# Nanobody variants on a helix-turn-helix transcriptional regulator

The target is a helix-turn-helix transcriptional regulator from Acidobacteriota, possibly one domain of a longer protein. The surface covered by the binder has two parts. One is a mostly nonpolar patch on the target's helices, with Cys36, Cys40, Ala47 and Ile50. The other is a more mixed edge, where Lys67, Asn71, Val72 and Tyr74 lie on strands and Leu70 on the loop between them.

Every structure and every effect on binding described here came from a model, and none was measured at the bench.

Target sequence: MGKLTDKEAAQIAKALGDPNRLAIYAQIARGEELYCGEICERHSISAATISHHLKVLTDLGLVTSRKEGLNVYYRSQPEKIAAYRKYLTELGGK

The binder is a nanobody, which meets its target through three loops, CDR1, CDR2 and CDR3. Residues are numbered sequentially along the chain shown, not by an antibody scheme.

Starting nanobody: QVQLVESGGGSVQAGGSLRLSCAASGSNFSGYFMAWFRQAPGKGREGVAVIGLETLYADAVKGRFTISQDNAKNTLYLQMNSLKPEDTAMYYCAAVKPSRAGENQGSEGYWDYWGQGTQVTVSS

Modelled complex:
């Protein structure tokens, strides 16, 4: 139940395969909790495009958001990426 | 060098509607977050609605107000329905090119550019 299916692993691989989305995920994963303005500042793509990437990451459970009044904050979900690492390790027979 | 000019304010009976407009000019609006704030007599300026990475509303206006943007006209809107006397305030348009981590979007200190405001008066 905590083990990724082939389908789930493929979805994560596709999501992290986009260079801009991977960079956004990495920024969030390095921080404890990330504010939306900081994400927009680091990347040279539109806010609408960044919002789309965040929705993809959130739908897959790689990132969560919380709303506080007129703010939204993002953090990574370490359990999901850990499951993906385990999936890849098992593919290599190690 | 964003310039912001609000319009559409006025007097209305409780339960009525108004649509505020904010004409924005500058070199690149697609990179800006936009917001509406309001200031009631004797009170501080408070955030009402934000278009940033997500569209967010203050609890007091959620379900009654709608913020929207028309990039072709460089115009921000606030559709205000089911108005209450408590909504009486000077309404301000605000903009920022997002560059600061940790800043509260509901705080007036987050926003760099402001219009002059348009008065909304809701009578009972």

In the starting model, CDR2 did much of the work. The binder's Leu53 sat against the helix patch, while its Glu54 formed a salt bridge with the target's Lys67 and a hydrogen bond to Tyr74. Val50 and Leu56 covered the target's Leu70. From CDR1, Phe33 reached Cys36 and Cys40. From CDR3, Pro98 met Cys40, and Asn104 and Gln105 formed hydrogen bonds around Leu70 and Asn71.

Each variant below was built on the best design so far and compared with it.

1. The first variant carried asparagine in place of Ala101, in CDR3. It ranked level with the starting design, which was kept. Ala101 had rested against the target's Glu38, and the asparagine held no lasting contact with the target. The lost contact was small, as alanine's side chain is a single methyl group, which probably explains why the prediction hardly moved.

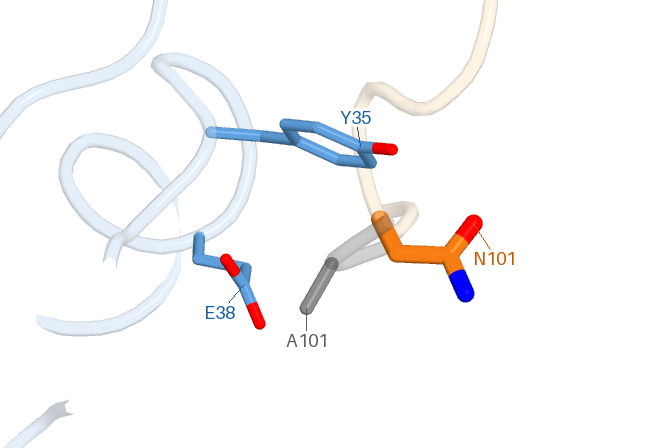
Asparagine in place of the binder's Ala101, with the old side chain in gray, the new one in orange and the target's Tyr35 and Glu38 in blue. Throughout, dashed lines are the polar contacts of just the one model drawn; a bond that most other predictions lack is treated as absent in the text.

2. The next variant had asparagine in place of Gly102, the neighboring CDR3 position. Its rank was essentially unchanged, and the starting design stayed in place. Glycine had only grazed the target's Tyr35, and asparagine did the same. The added polar side chain found no new partner, in keeping with the flat result.

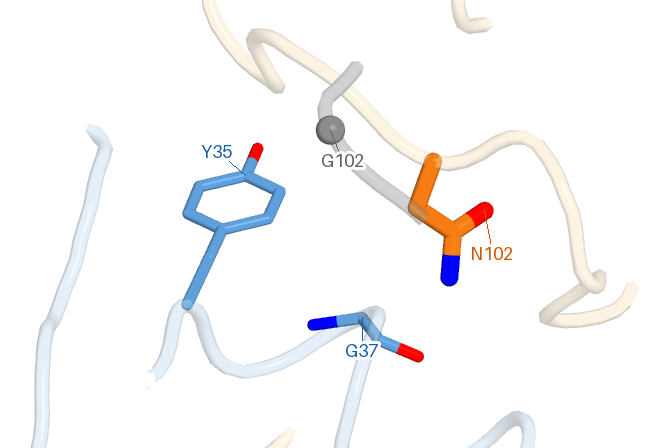
Asparagine in place of the binder's Gly102, near the target's Tyr35 and Gly37, with the old binder laid onto the new pose.

3. This variant put isoleucine in place of Leu56, in CDR2. The two designs were predicted to bind about equally well, so Leu56 remained. Leucine had lain against the target's Lys67, Leu70, Asn71 and Val72, and isoleucine touched the same four residues. Both side chains are nonpolar and equal in size, so the swap probably cost little.

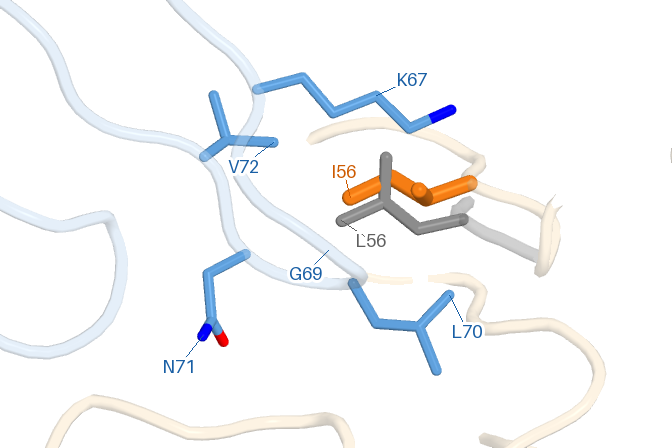
Isoleucine in place of the binder's Leu56, beside the target's Lys67, Gly69, Leu70, Asn71 and Val72.

4. Here serine stood in place of Gly52, in CDR2. The variant ranked higher, was expected to be a stronger binder, and became the best design so far. Glycine had held no steady contact, while serine lightly touched the target's Cys36 and Val72. More changed next door: the binder's Leu53 now also met Leu54 and Tyr74, and its Glu54 gained a hydrogen bond to Ser65. The gain may owe more to these neighbors than to serine's own slight contacts.

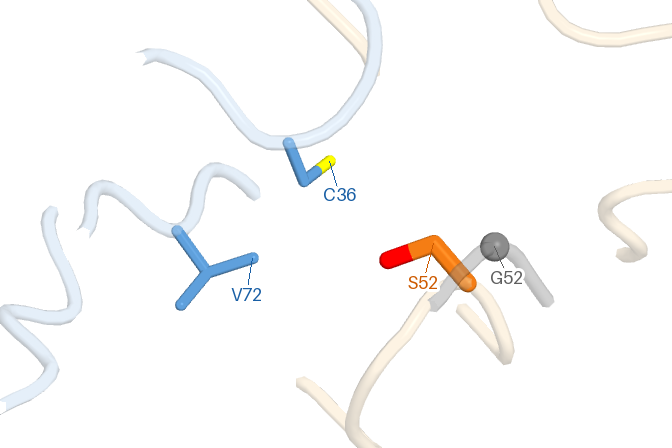
Serine in place of the binder's Gly52, near the target's Cys36 and Val72.

5. With Ser52 carried forward, tyrosine was placed at CDR3 in place of Arg100. This variant ranked lower and was expected to be a weaker binder, so Arg100 was kept. The arginine had lightly touched the target's Gly37 and Glu41, and the tyrosine touched only Glu41. Arginine is positively charged and glutamate negatively charged, so losing that attraction is a likely reason for the drop.

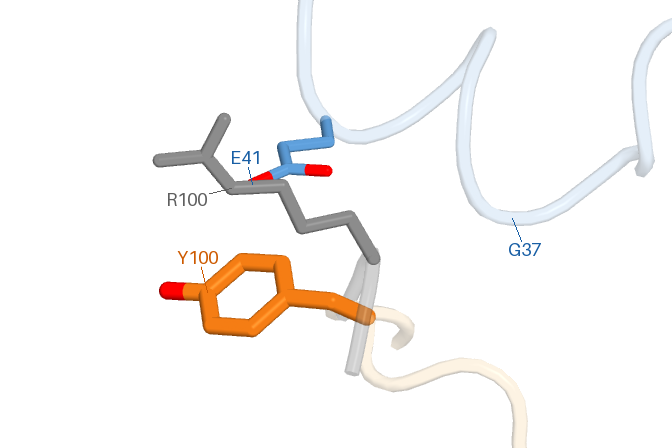
Tyrosine in place of the binder's Arg100, near the target's Gly37 and Glu41.

6. Arginine in place of Lys97, also in CDR3, was the next mutation. No real difference in predicted binding appeared, and Lys97 stayed. Neither side chain held a steady contact with the target. The mutation also kept the positive charge, so there was little reason for the ranking to shift.

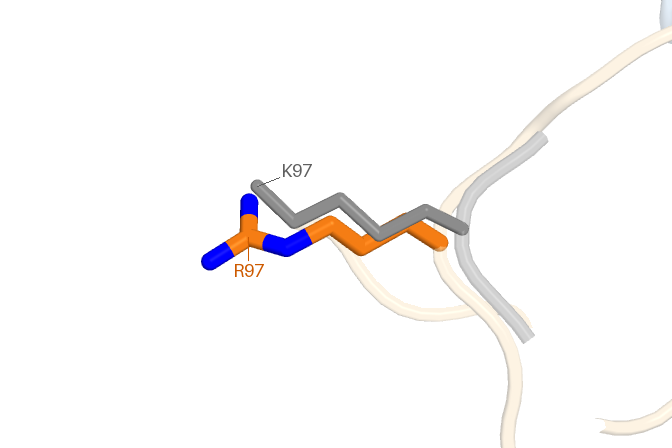
Arginine in place of the binder's Lys97, with no target residue close enough to be drawn.

7. Two mutations came together in this variant: isoleucine in place of Phe29, in CDR1, and isoleucine in place of Thr55, in CDR2. The pair ranked higher, was predicted to bind more strongly, and was carried forward. Position 29 touched nothing on the target before or after. At position 55, the backbone hydrogen bond to the target's Lys67 gave way to a glancing contact. In CDR3, Pro98 now reached Ala47, and Glu103 met Tyr35 and formed a hydrogen bond to Tyr73, while in CDR2 Glu54 lost its contact with Val72. The CDR3 gains may have helped, but the two mutations cannot be credited separately.

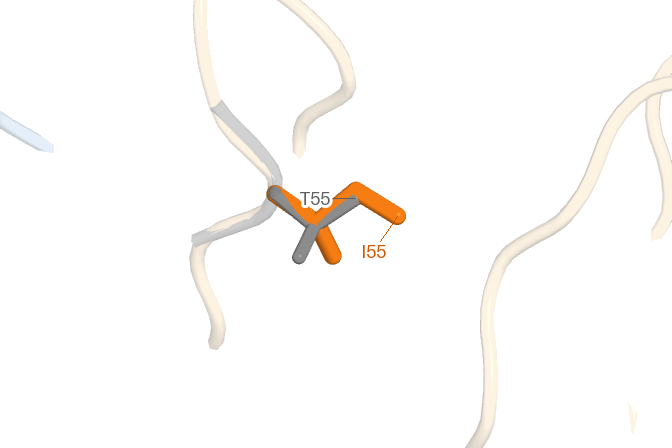
Isoleucine in place of the binder's Thr55, with no target residue close enough to be drawn.

8. This variant combined isoleucine in place of Leu53 with glycine in place of Tyr57, both in CDR2. It ranked far lower, with a much weaker binder expected, and neither mutation was kept. Leu53 had touched seven target residues: Cys36, Cys40, Ala47, Ile50, Ser51, Leu54 and Tyr74. Its backbone also formed a hydrogen bond to Ser51. Tyr57 had only brushed Gly69 and Leu70. The model did not place the new complex reliably, so its contacts cannot be compared. Nor can the loss be assigned to one mutation, although Leu53 had far more contact to lose.

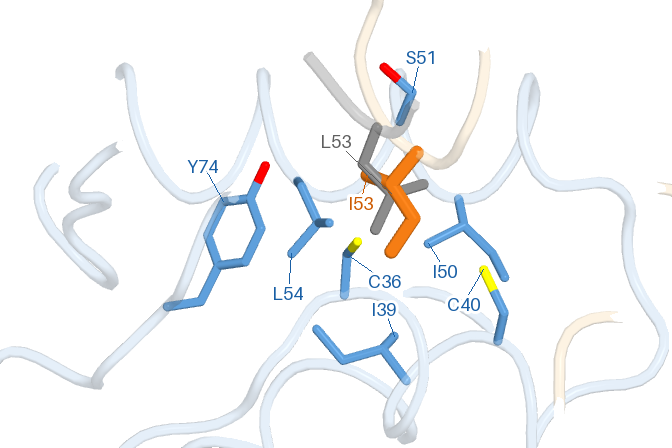
Isoleucine in place of the binder's Leu53, with the target's Cys36, Ile39, Cys40, Ile50, Ser51, Leu54 and Tyr74.

9. Aspartate then took the place of Tyr110, toward the end of CDR3. The result was a higher rank and a stronger predicted binder, so Asp110 joined the best design so far. Neither tyrosine nor aspartate held a steady contact with the target. The one recorded change, loss of the hydrogen bond from the binder's Asn104 to the target's Asn71, would not by itself suggest a gain. The contacts leave this improvement unexplained.

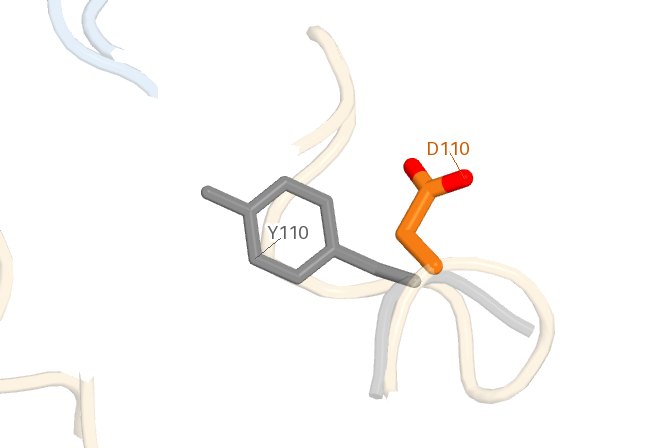
Aspartate in place of the binder's Tyr110, with no target residue close enough to be drawn.

10. Tryptophan in place of Tyr57, in CDR2, was tested alone. It ranked on a par with the best design so far, and Tyr57 was retained. Both side chains lightly touched the target's Gly69 and Leu70. Both are large and aromatic, which fits the absence of a predicted change.

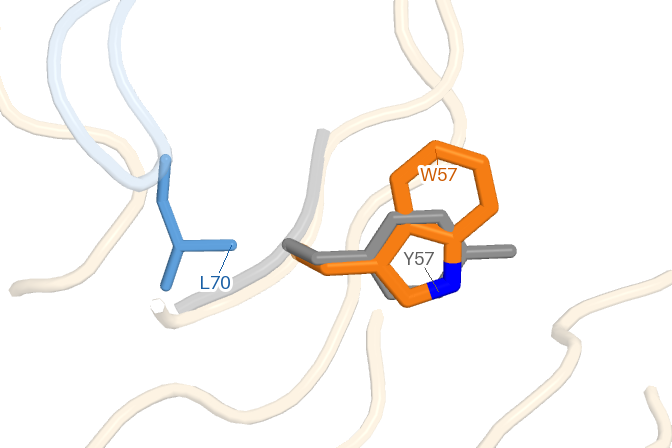
Tryptophan in place of the binder's Tyr57, near the target's Leu70.

11. This variant paired proline in place of Ile55 with phenylalanine in place of Ala58, both in CDR2. It fell far down the ranking, with much weaker binding predicted, and was set aside. Direct contacts hardly changed: position 55 still grazed the target's Lys67, and position 58 still grazed Leu70. Elsewhere, the binder's Glu54 regained Val72, while Gln105 lost its side-chain hydrogen bond to the backbone of Leu70. Proline is rigid and phenylalanine is much bulkier than alanine, so either may have disturbed the loop. The data do not separate them.

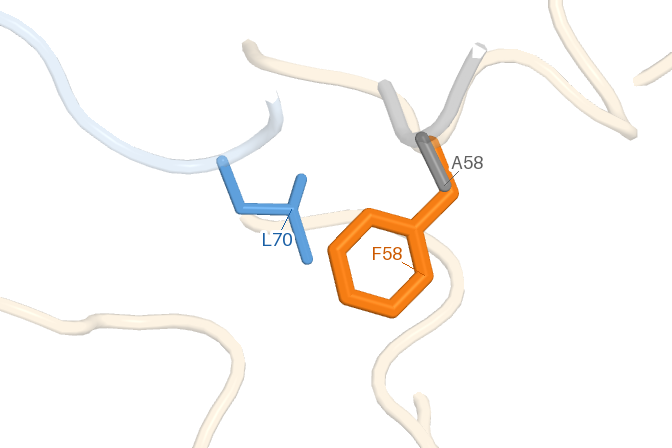
Phenylalanine in place of the binder's Ala58, near the target's Leu70.

12. In CDR3, tyrosine was placed in place of Asn104. Predicted binding was about the same, and Asn104 stayed. Asparagine had lightly touched the target's Asn71. Tyrosine did too, and also brushed Tyr73. The larger side chain gained only another slight contact, which may be why the ranking held still.

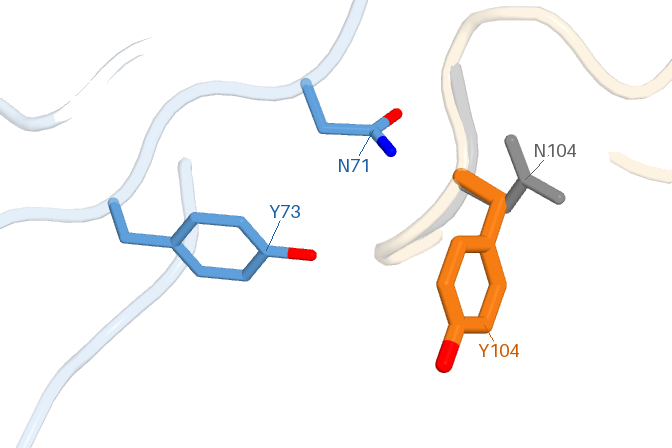
Tyrosine in place of the binder's Asn104, near the target's Asn71 and Tyr73.

13. Tyrosine in place of Glu54, in CDR2, was the only mutation in this variant. It ranked far lower and was expected to be a much weaker binder, so Glu54 was kept. The glutamate had formed a salt bridge with the target's Lys67 and hydrogen bonds to Ser65 and Tyr74. Tyrosine instead sat against Val72 and formed a hydrogen bond to its backbone. The binder's Phe33 gained Ala47, but Leu53 lost Leu54 and Gln105 lost its bond to Leu70. Tyrosine has no negative charge to offer the lysine, a likely part of the large loss.

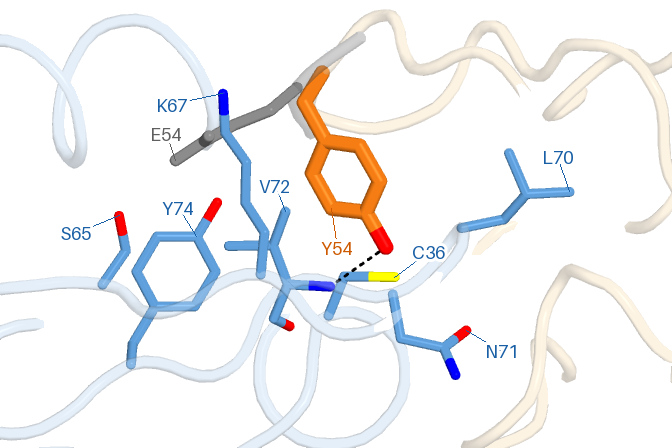
Tyrosine in place of the binder's Glu54, with the target's Cys36, Ser65, Lys67, Leu70, Asn71, Val72 and Tyr74.

14. Phenylalanine in place of Leu53, in CDR2, came with threonine in place of Gly102, in CDR3. The double variant ranked far lower, with much weaker binding expected, and was not carried forward. Phenylalanine kept all of leucine's target contacts, including the backbone hydrogen bond to Ser51, and added Ile39. Threonine still only skimmed Tyr35. Around them, Glu103 exchanged its hydrogen bond to Tyr73 for a backbone one to Asn71, and Gln105 lost its bond to Leu70. Glu54 moved from contact with Tyr74 to contact with Val72. Phenylalanine's extra bulk may fit poorly, but the contacts do not show this, and the mutations were not separated.

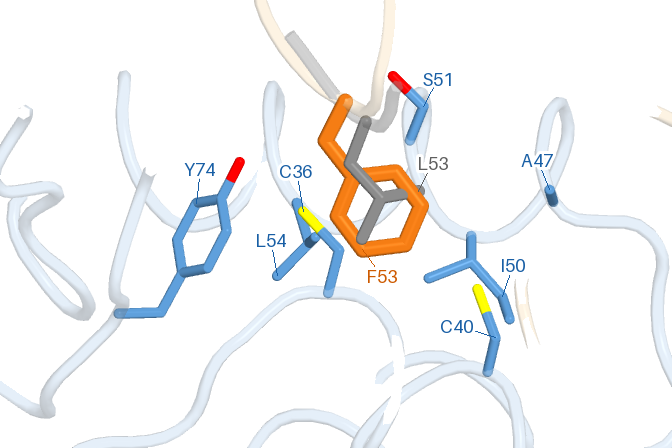
Phenylalanine in place of the binder's Leu53, with the target's Cys36, Cys40, Ala47, Ile50, Ser51, Leu54 and Tyr74.

15. Two CDR3 mutations were joined here: proline in place of Glu103 and methionine in place of Gln105. The variant ranked about level, and the best design so far was unchanged. Proline kept contact with the target's Tyr35 but lost both the contact and the hydrogen bond to Tyr73. Methionine lost the side-chain hydrogen bond to the backbone of Leu70, while the backbone hydrogen bond from position 105 to Asn71 survived. Glu54 also lost its contact with Tyr74. Together, these losses seem to have mattered little to the prediction.

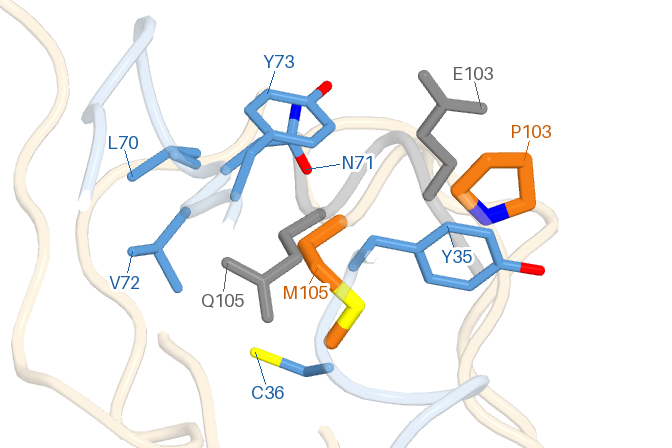
Proline in place of the binder's Glu103 and methionine in place of Gln105, with the target's Tyr35, Cys36, Leu70, Asn71, Val72 and Tyr73.

16. Aspartate in place of Ile29, in CDR1, was combined with leucine in place of Gln105, in CDR3. Again the predicted binding was nearly the same, and neither mutation was adopted. Position 29 still had no steady target contact. Leucine lost the side-chain hydrogen bond to Leu70, but the backbone bond to Asn71 remained. Asn104 regained its hydrogen bond to Asn71, while Glu103 lost the one to Tyr73. These exchanges may roughly have balanced.

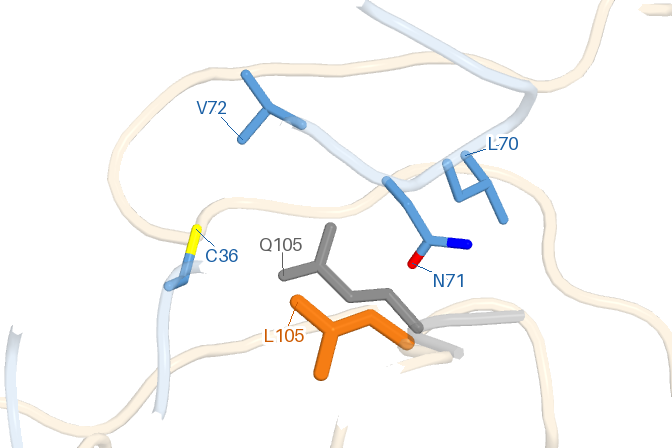
Leucine in place of the binder's Gln105, with the target's Cys36, Leu70, Asn71 and Val72.

17. Histidine was placed in CDR2 in place of Glu54, as a single mutation. It ranked lower and was expected to be a weaker binder, so Glu54 remained. Histidine still touched the target's Lys67 and Tyr74, kept a hydrogen bond to Tyr74 and gained contact with Val72. It lost the salt bridge with Lys67 and the hydrogen bond to Ser65. Without glutamate's negative charge, nearness to the lysine was probably worth less.

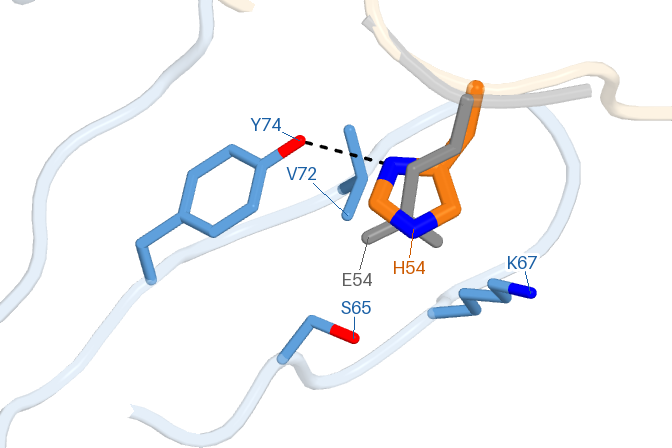
Histidine in place of the binder's Glu54, with the target's Ser65, Lys67, Val72 and Tyr74.

The best design overall was therefore the one reached with aspartate at position 110. It combines Ile29, Ser52, Ile55 and Asp110, and it ranked far higher than the starting nanobody, with much stronger binding predicted.

Final nanobody: QVQLVESGGGSVQAGGSLRLSCAASGSNISGYFMAWFRQAPGKGREGVAVISLEILYADAVKGRFTISQDNAKNTLYLQMNSLKPEDTAMYYCAAVKPSRAGENQGSEGDWDYWGQGTQVTVSS

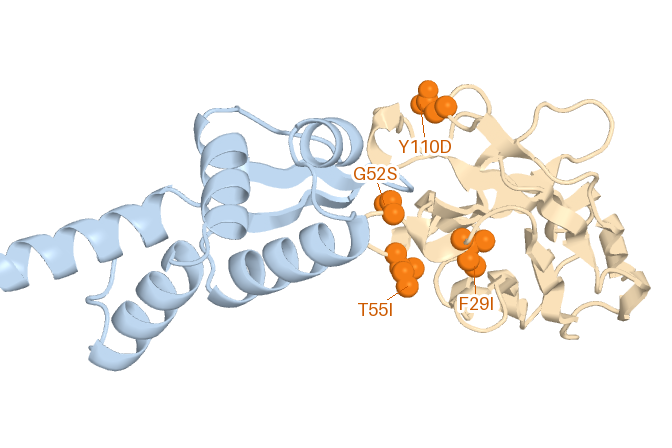
The whole final complex, with the target in pale blue, the binder in pale orange and the side chains that differ from the start as orange spheres.

What this target wants from a binder, as far as the predictions go, is a nonpolar side chain on the helix patch and a negative charge beside it. Leucine at position 53 covers the patch from Cys36 to Leu54. Isoleucine and phenylalanine there both accompanied large predicted losses, though each came with a second mutation, so the preference for leucine is likely rather than proven. The case for glutamate at position 54 is cleaner: tyrosine and histidine, each tested alone, were both predicted to be worse, and both lost the salt bridge with the target's Lys67.

Around that core, the predictions favor a nonpolar side chain at position 56, where leucine and isoleucine did equally well, and serine over glycine at position 52. They favor arginine over tyrosine at position 100, near the target's Glu41. Aspartate at position 110 also helped, for reasons the contacts do not reveal. Isoleucine at positions 29 and 55 helped as a pair, but position 29 later took aspartate, alongside a change at 105, with little predicted effect.

Positions 57, 97, 101, 102 and 104 each tolerated the single mutation tried there. Position 105 accepted nonpolar side chains in two double variants, both of which kept its backbone hydrogen bond to Asn71. The predictions advise against giving up the negative charge at 54, and urge caution with changes to Leu53 and with proline at 55 or phenylalanine at 58, a pair never tested apart.